# Mutating a minibinder against an adenine-specific DNA methylase domain

The target was a DNA methylase adenine-specific domain-containing protein, possibly just one domain of it, and the binder was a 64-residue minibinder.

Target sequence: MELTKLRDAMLKLFDCEKVEQLSEKIMGVVLSNDFEKMHKFVELIGNDLSIDHIQKVYQYYLADRKEKKQDYTPKSLAKLMASLAMPKDKKIIDMCAGSGALTIQAWNLDNNIVVECLEFDEAVIPFLLFNLQVRNIEGVVKQMDILENEIFNTYKITRTDKFGKVEKI

Starting design: DDEEEEILEEIIEAAEDLLEESIENGMSLEEIFKELKEIYKKYGGNRKLAYKALRAVFVFLPAN

Computed backbone of the complex, before any changes:
Amino acid sequence: MELTKLRDAMLKLFDCEKVEQLSEKIMGVVLSNDFEKMHKFVELIGNDLSIDHIQKVYQYYLADRKEKKQDYTPKSLAKLMASLAMPKDKKIIDMCAGSGALTIQAWNLDNNIVVECLEFDEAVIPFLLFNLQVRNIEGVVKQMDILENEIFNTYKITRTDKFGKVEKI
Amino acid sequence: DDEEEEILEEIIEAAEDLLEESIENGMSLEEIFKELKEIYKKYGGNRKLAYKALRAVFVFLPAN
């Protein structure tokens, strides 16, 4: 899907007038576990859960232009790291998850992974949680400063028969 | 800034070395955070550059 069309479809789906509102609006969908909107999002992206479509919008429209250039390619790193041997218990840690692009690459290799995702930026947390929910990925998301080992918020995602259920703990 | 970019590249190289070591040795999360903090301090304590390097390099690990 073309990026401008994806942006407009997301704005419409999440009742946003501008992209800056996406983080807050998506968090509302996440915490209410609005599976209807999750289903509509999956239809919107043509059932292509193999790619972090939200990251494309976030990085292009919301990131600082200089930072966007410098932070350009979690996908190439995700592919490299996903080629590592998958642990027997399917548990992985994504230490700088962003919106979860690396975790999605691991999920592409094995849909039964259980994850611990760490992310500092509060504004990114809704995108990360939503990406995990629509893929029914079980795990924990911690908004935290890993340099100071300080946790600000913790979210649990429980696997269901369709979408992950999020609980702030 | 050319100085900031040089520091970022050094932090990236150090982070890549730590990543490889952590995988080879099965380092605990606490040990990894400790080493990341030492890298951050060694290169001037610039939190912005440290997190840029983390995003450019640091990647998921097996939990065990």

Every structure and binding outcome here was predicted, with no affinity measurement behind it.

The starting design leaned on the target with its second and third helices. Binder Phe33, Tyr40, Tyr51, Leu54 and Phe58 covered a largely nonpolar patch around target Met95, Cys96, Ile146 and Leu147. Beside it, binder Lys37 and Arg47 formed salt bridges with target Glu148 and Asp145, respectively. The binder's tail ran along a target strand, hydrogen-bonding backbone to backbone with Lys91 and Ile93.

Each variant carried mutations in the binder and was compared with its parent, the best design up to that point.

## Phe60Asn and Ala63Glu

With Phe60Asn and Ala63Glu, computed binding went down. In the parent's tail, Phe60 lay against target Ile92, Leu102 and Ala106, and Ala63 against Lys91 and Ile93. The variant could not be placed reliably, so a cost for putting polar groups on these nonpolar contacts was only an inference.

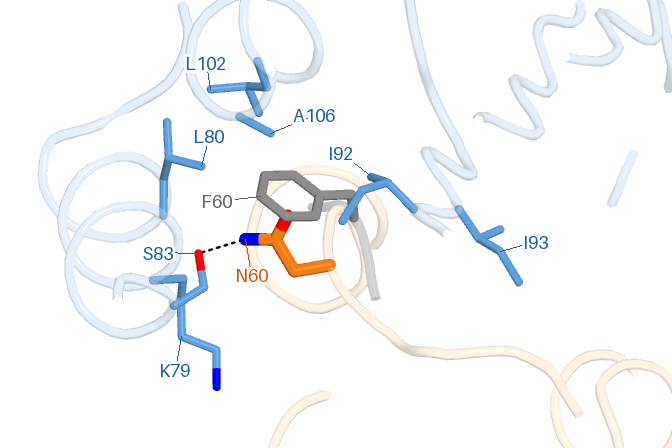
Phe60Asn near target Ile92, Leu102 and Ala106, with the old side chain gray, the new one orange and target residues blue. The close-ups each come from a single predicted structure, whose polar contacts are dashed; the text goes by what most predictions agree on, which may be fewer bonds.

## Tyr51His, Leu54Gly and Phe58Glu

Tyr51His, Leu54Gly and Phe58Glu were together expected to hurt. These third-helix residues had covered target Leu147, Cys96, Ile146 and Met95, with Tyr51 also hydrogen-bonding to Asp145. No dependable pose emerged. Lost nonpolar surface and a helix-weakening glycine were both plausible causes.

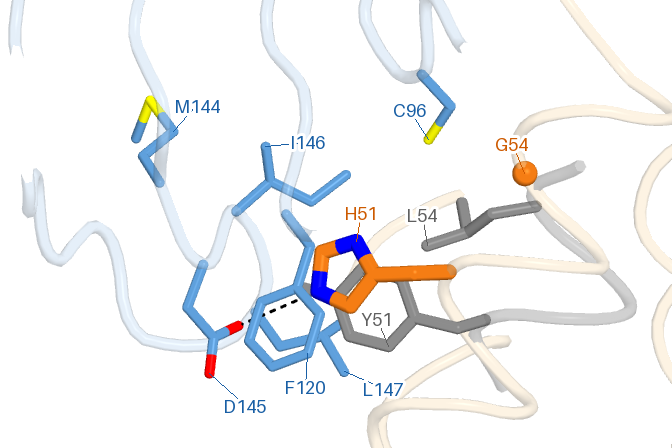
Tyr51His and Leu54Gly near target Cys96, Asp145, Ile146 and Leu147.

## Tyr40His and Phe60Leu

Predicted affinity was higher with Tyr40His and Phe60Leu. His40 kept the tyrosine's contact with target Leu147. Leu60 traded target Ile92 and Ala106 for Leu77 and Leu80, retained Asp94 and Leu102, and added a backbone hydrogen bond to Ser76. Binder Glu5 also paired with target Lys68. Leucine may have seated the tail better, though neither mutation was tested alone. This variant became the parent.

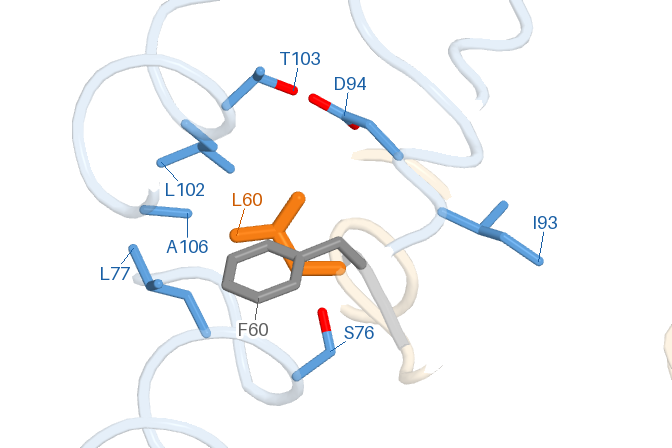
Phe60Leu among target Ser76, Leu77, Asp94 and Leu102.

## Arg55Glu, Phe58Tyr and Leu61Tyr

The combination of Arg55Glu, Phe58Tyr and Leu61Tyr was computed to be unfavorable. Arg55 had rested on target Cys96, and the other two on Met95. The variant's position was uncertain, leaving open whether the charge reversal or the tyrosines' added bulk and polarity mattered.

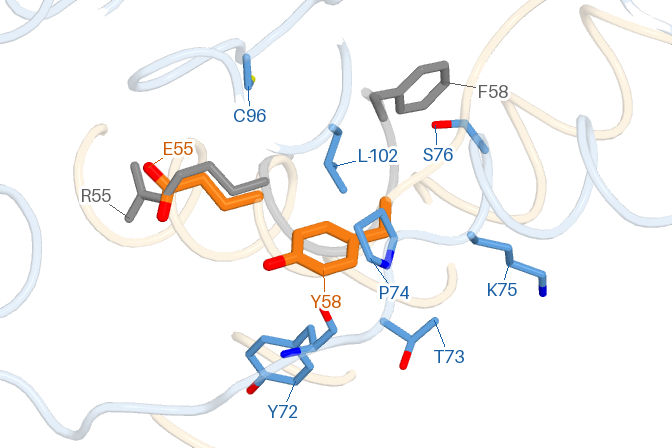
Phe58Tyr and Arg55Glu, laid onto the earlier design's pose, near target Pro74, Ser76 and Cys96.

## Arg47Phe and Ala63Asp

Computed binding fell sharply with Arg47Phe and Ala63Asp, and no trustworthy pose remained. Phenylalanine could not reproduce the salt bridge from Arg47 to target Asp145, while aspartate put a charge where alanine had nestled against the target strand.

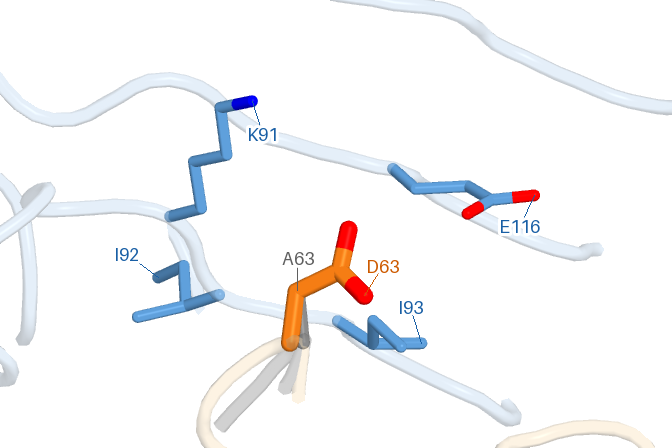
Ala63Asp beside target Lys91, Ile93 and Glu116.

## Glu4Asp, Leu54Ile and Val59Gly

Glu4Asp, Leu54Ile and Val59Gly were expected to help greatly. Position 4 stayed off the interface, and Ile54 covered target Cys96 and Ile146 as leucine had. Gly59 gave up valine's packing on target Pro74 and Leu102 but kept the backbone hydrogen bonds to Ser76 and Met95. The salt bridge from binder Glu5 disappeared.

These contacts did not explain the gain. Glycine adopts backbone angles that valine cannot, which may have eased the turn from helix to strand. All three mutations were carried forward.

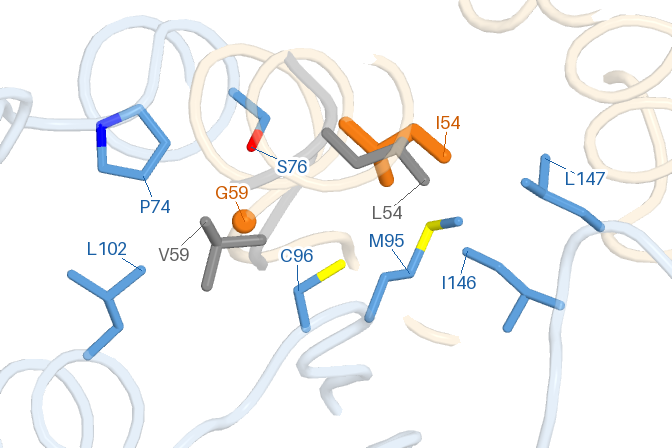
Val59Gly and Leu54Ile near target Ser76, Met95, Cys96 and Ile146.

## Asp1Glu, Leu19Val and Val57Ile

Predicted affinity was much lower with Asp1Glu, Leu19Val and Val57Ile. Asp1 had no lasting target contact, but Leu19 lay on target Lys75 and Ser76, and the Val57 backbone hydrogen-bonded to Ser76. Without a credible pose, the cause stayed unclear, although the fit around Ser76 may have been sensitive to side-chain shape.

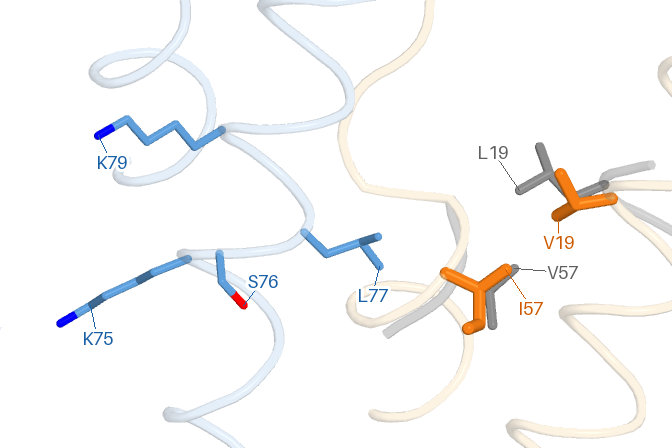
Val57Ile and Leu19Val near target Lys75, Ser76 and Lys79.

## Glu30Gln, Ile32Trp and Lys37Thr

Together, Glu30Gln, Ile32Trp and Lys37Thr were computed to be strongly unfavorable. Position 30 lost a faint contact with target Asn149, while Trp32 leaned on Met95, which isoleucine had only grazed. Thr37 hydrogen-bonded to the backbone of target Leu147 but gave up the salt bridge to Glu148. That charge pair may have been worth more than the new contacts.

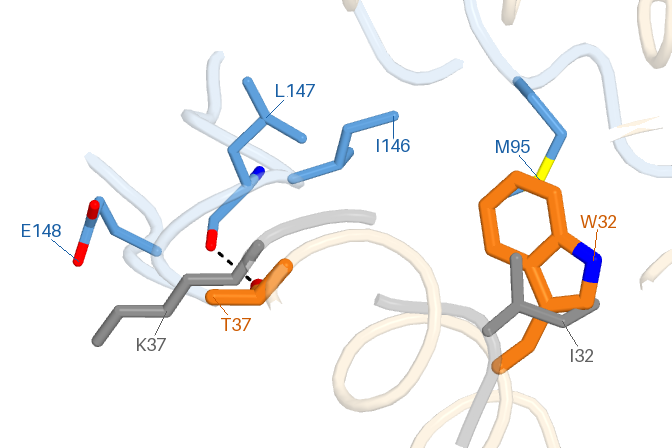
Lys37Thr and Ile32Trp near target Met95, Leu147 and Glu148.

## Glu10Lys, Ile23Gln and Leu61Ile

Computed binding went up with Glu10Lys, Ile23Gln and Leu61Ile. Position 10 remained clear of the target. Gln23 turned a marginal contact with target Lys79 into a hydrogen bond, as suits an amide facing an amine. Ile61, a residue well suited to strands, kept its backbone pairing and Met95 contact and added packing on target Ile93.

Elsewhere, the binder's Phe58 backbone bonded to target Ser76, while binder Lys48 and Tyr51 lost target Asp64 and Phe120, respectively. The credit could not be divided, and this variant became the parent.

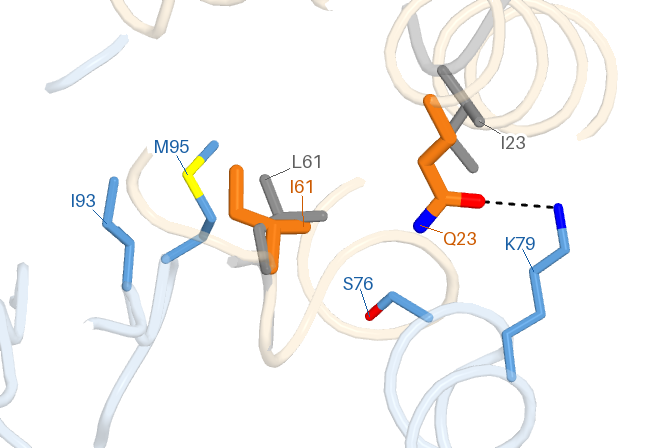
Leu61Ile and Ile23Gln near target Lys79, Ile93 and Met95.

## Phe33Ile, Gly45Arg and Arg47Pro

Phe33Ile, Gly45Arg and Arg47Pro were expected to hurt badly. The smaller Ile33 still reached target Ile146 and Asn149 but left Met95, Leu118 and Met144. Position 45 stayed out of contact. Pro47 lost the salt bridge to target Asp145, and binder Lys37 lost its link to Glu148. Packing and charge pairing probably both suffered.

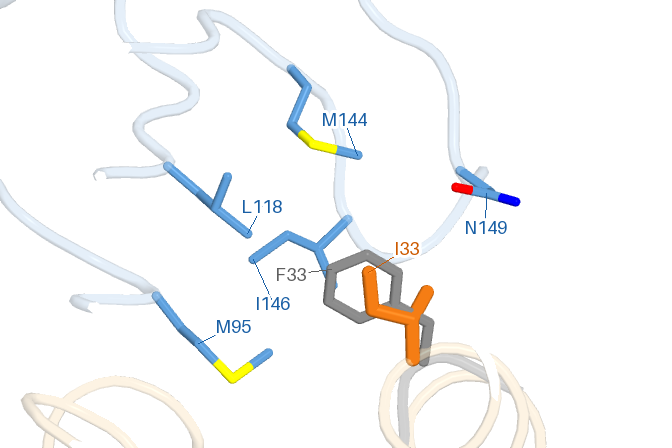
Phe33Ile near target Met95, Leu118, Met144 and Ile146.

## Leu19Tyr, Lys37Glu and Ala63Asp

Leu19Tyr, Lys37Glu and Ala63Asp lowered predicted affinity. Tyr19 shifted from target Lys75 to Lys79 while staying on Ser76. Glu37 faced target Glu148 with a like charge, replacing a salt bridge. Asp63 kept its backbone bond to target Lys91 but sat near Glu116. Repulsion at either acid could have contributed.

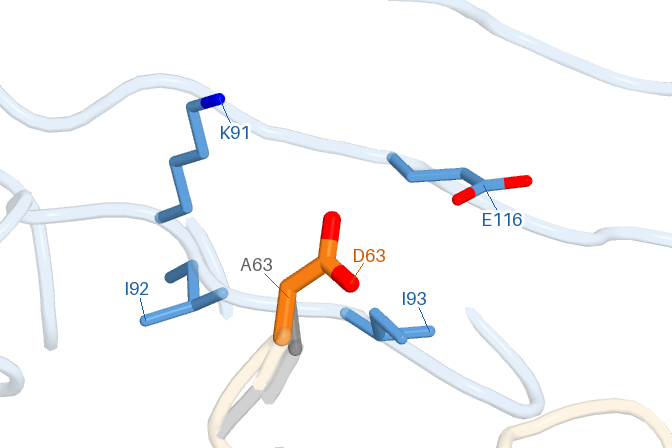
Ala63Asp alongside target Lys91, Ile92, Ile93 and Glu116.

## Leu36Ile and Ala50Gly

With Leu36Ile and Ala50Gly, computed binding dropped. Ile36 settled on target Leu147, which leucine had merely brushed, and position 50 still grazed it. Binder Lys37 touched target Glu148 but no longer formed the salt bridge. Both replacements favor helices less, so a subtle distortion was possible.

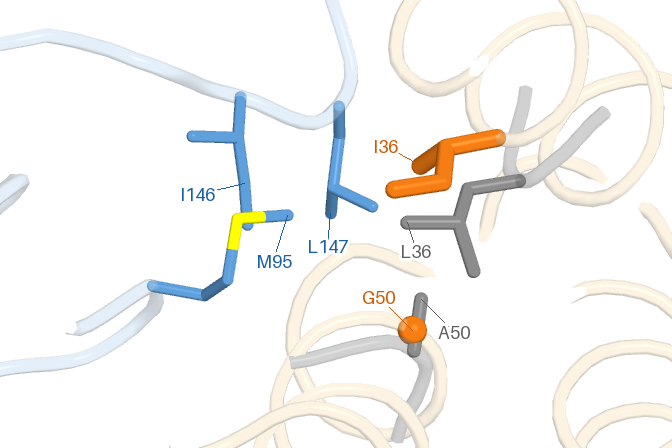
Leu36Ile and Ala50Gly near target Met95, Ile146 and Leu147.

## Ala15Phe, Ser28Thr and Lys34Glu

Predicted affinity was essentially unchanged by Ala15Phe, Ser28Thr and Lys34Glu. None of these positions consistently touched the target, before or after, which probably explained the tolerance. Binder Ala50 gained packing on target Leu147, and binder Ala56 left target Tyr72. The parent was retained.

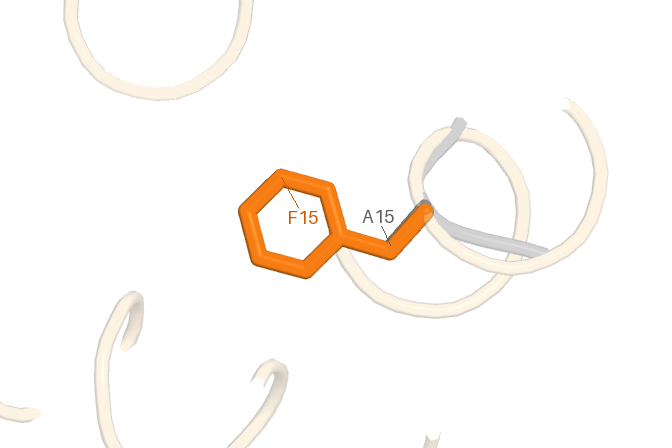
Ala15Phe, with no target residue close enough to be drawn.

## Phe58Leu, Leu60Val and Ile61Tyr

Phe58Leu, Leu60Val and Ile61Tyr were computed to be unfavorable. Leu58 lost phenylalanine's packing on target Met95 and the backbone bond to Ser76. Val60 exchanged target Thr103 for Leu77 and Ile92, and Tyr61 kept its strand pairing while also reaching Ser76. The new contacts apparently did not compensate, perhaps because the smaller residue at 58 fitted poorly or tyrosine crowded the site.

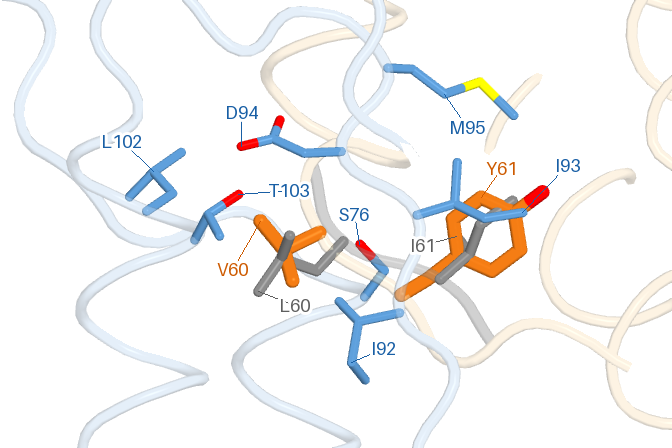
Leu60Val and Ile61Tyr near target Ser76, Ile92, Ile93 and Met95.

## Leu19Asn, Leu29Asn and Gly59Glu

Computed binding went down steeply with Leu19Asn, Leu29Asn and Gly59Glu. Asn19 withdrew from target Lys75 and Ser76, and Asn29 presented a polar group to Ile93. Glu59 kept its backbone bond to target Met95 but brought a negative charge near Asp94. Binder Val57 and Phe58 lost their hydrogen bonds to target Ser76, suggesting a disturbed turn.

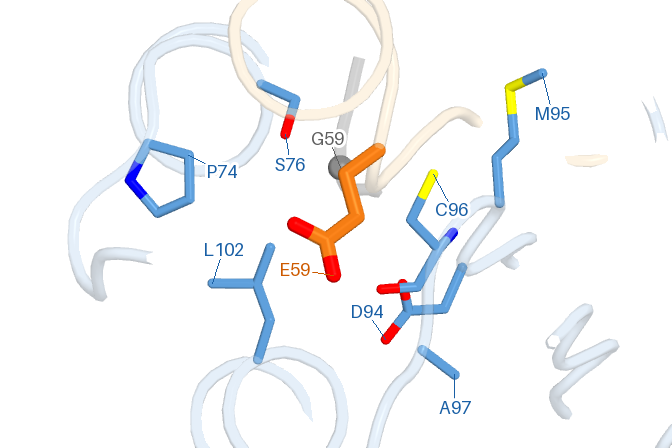
Gly59Glu near target Asp94, Met95, Cys96 and Leu102.

## Glu20Tyr, Arg47Trp and Ala63Tyr

Predicted affinity was far lower with Glu20Tyr, Arg47Trp and Ala63Tyr. Position 20 lost a slight contact with target Lys79. Trp47 rested on target Phe120 instead of pairing with Asp145, and Tyr63 left Ile93 and hydrogen-bonded to Glu116. Every variant lacking Arg47 had fared much worse, pointing to its salt bridge, although other mutations always accompanied the loss.

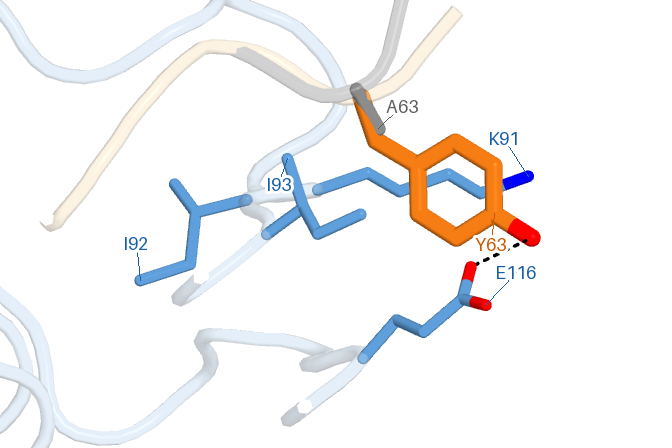
Ala63Tyr beside target Lys91, Ile92 and Glu116.

## The final design

The best design came from the Glu10Lys, Ile23Gln and Leu61Ile variant, which inherited Glu4Asp, Tyr40His, Leu54Ile, Val59Gly and Phe60Leu. Its predicted affinity was far higher than the starting design's, and its interface was modelled with confidence.

Final design: DDEDEEILEKIIEAAEDLLEESQENGMSLEEIFKELKEIHKKYGGNRKLAYKAIRAVFGLIPAN

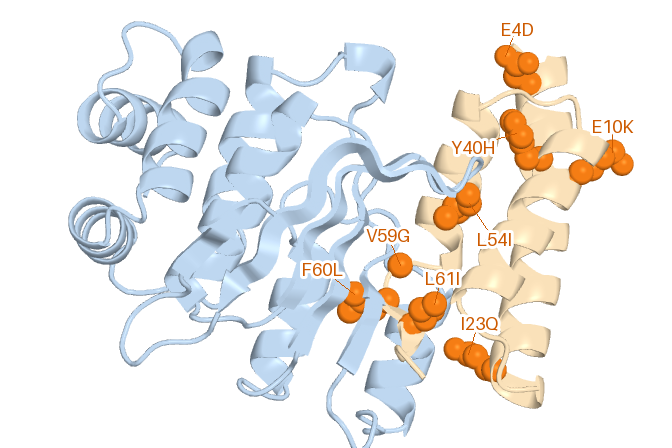
The final complex, with the target pale blue, the binder pale orange and side chains that differ from the start as orange spheres.

## What this target wants from a binder

Because mutations came in groups, each single-position preference was an inference. The predictions favored nonpolar cover over the target's Met95, Cys96, Ile146 and Leu147 patch, with aromatics at binder positions 33, 51 and 58 and isoleucine at 54. They favored positive charges at the rim, with binder Lys37 facing target Glu148 and binder Arg47 facing target Asp145.

Along the target strand, the favored binder tail had glycine at 59, medium-sized aliphatic residues at 60 and 61, and a small alanine at 63. On the binder's first helix, leucine at 19 suited target Lys75 and Ser76, and glutamine at 23 suited Lys79.

The predictions disfavored acids near target Asp94, Glu116 or Glu148, polar residues on nonpolar contacts, tyrosine at binder 61 or 63, and glycine at 50 or 54 within the third helix. They also weighed against trading either rim salt bridge for extra packing.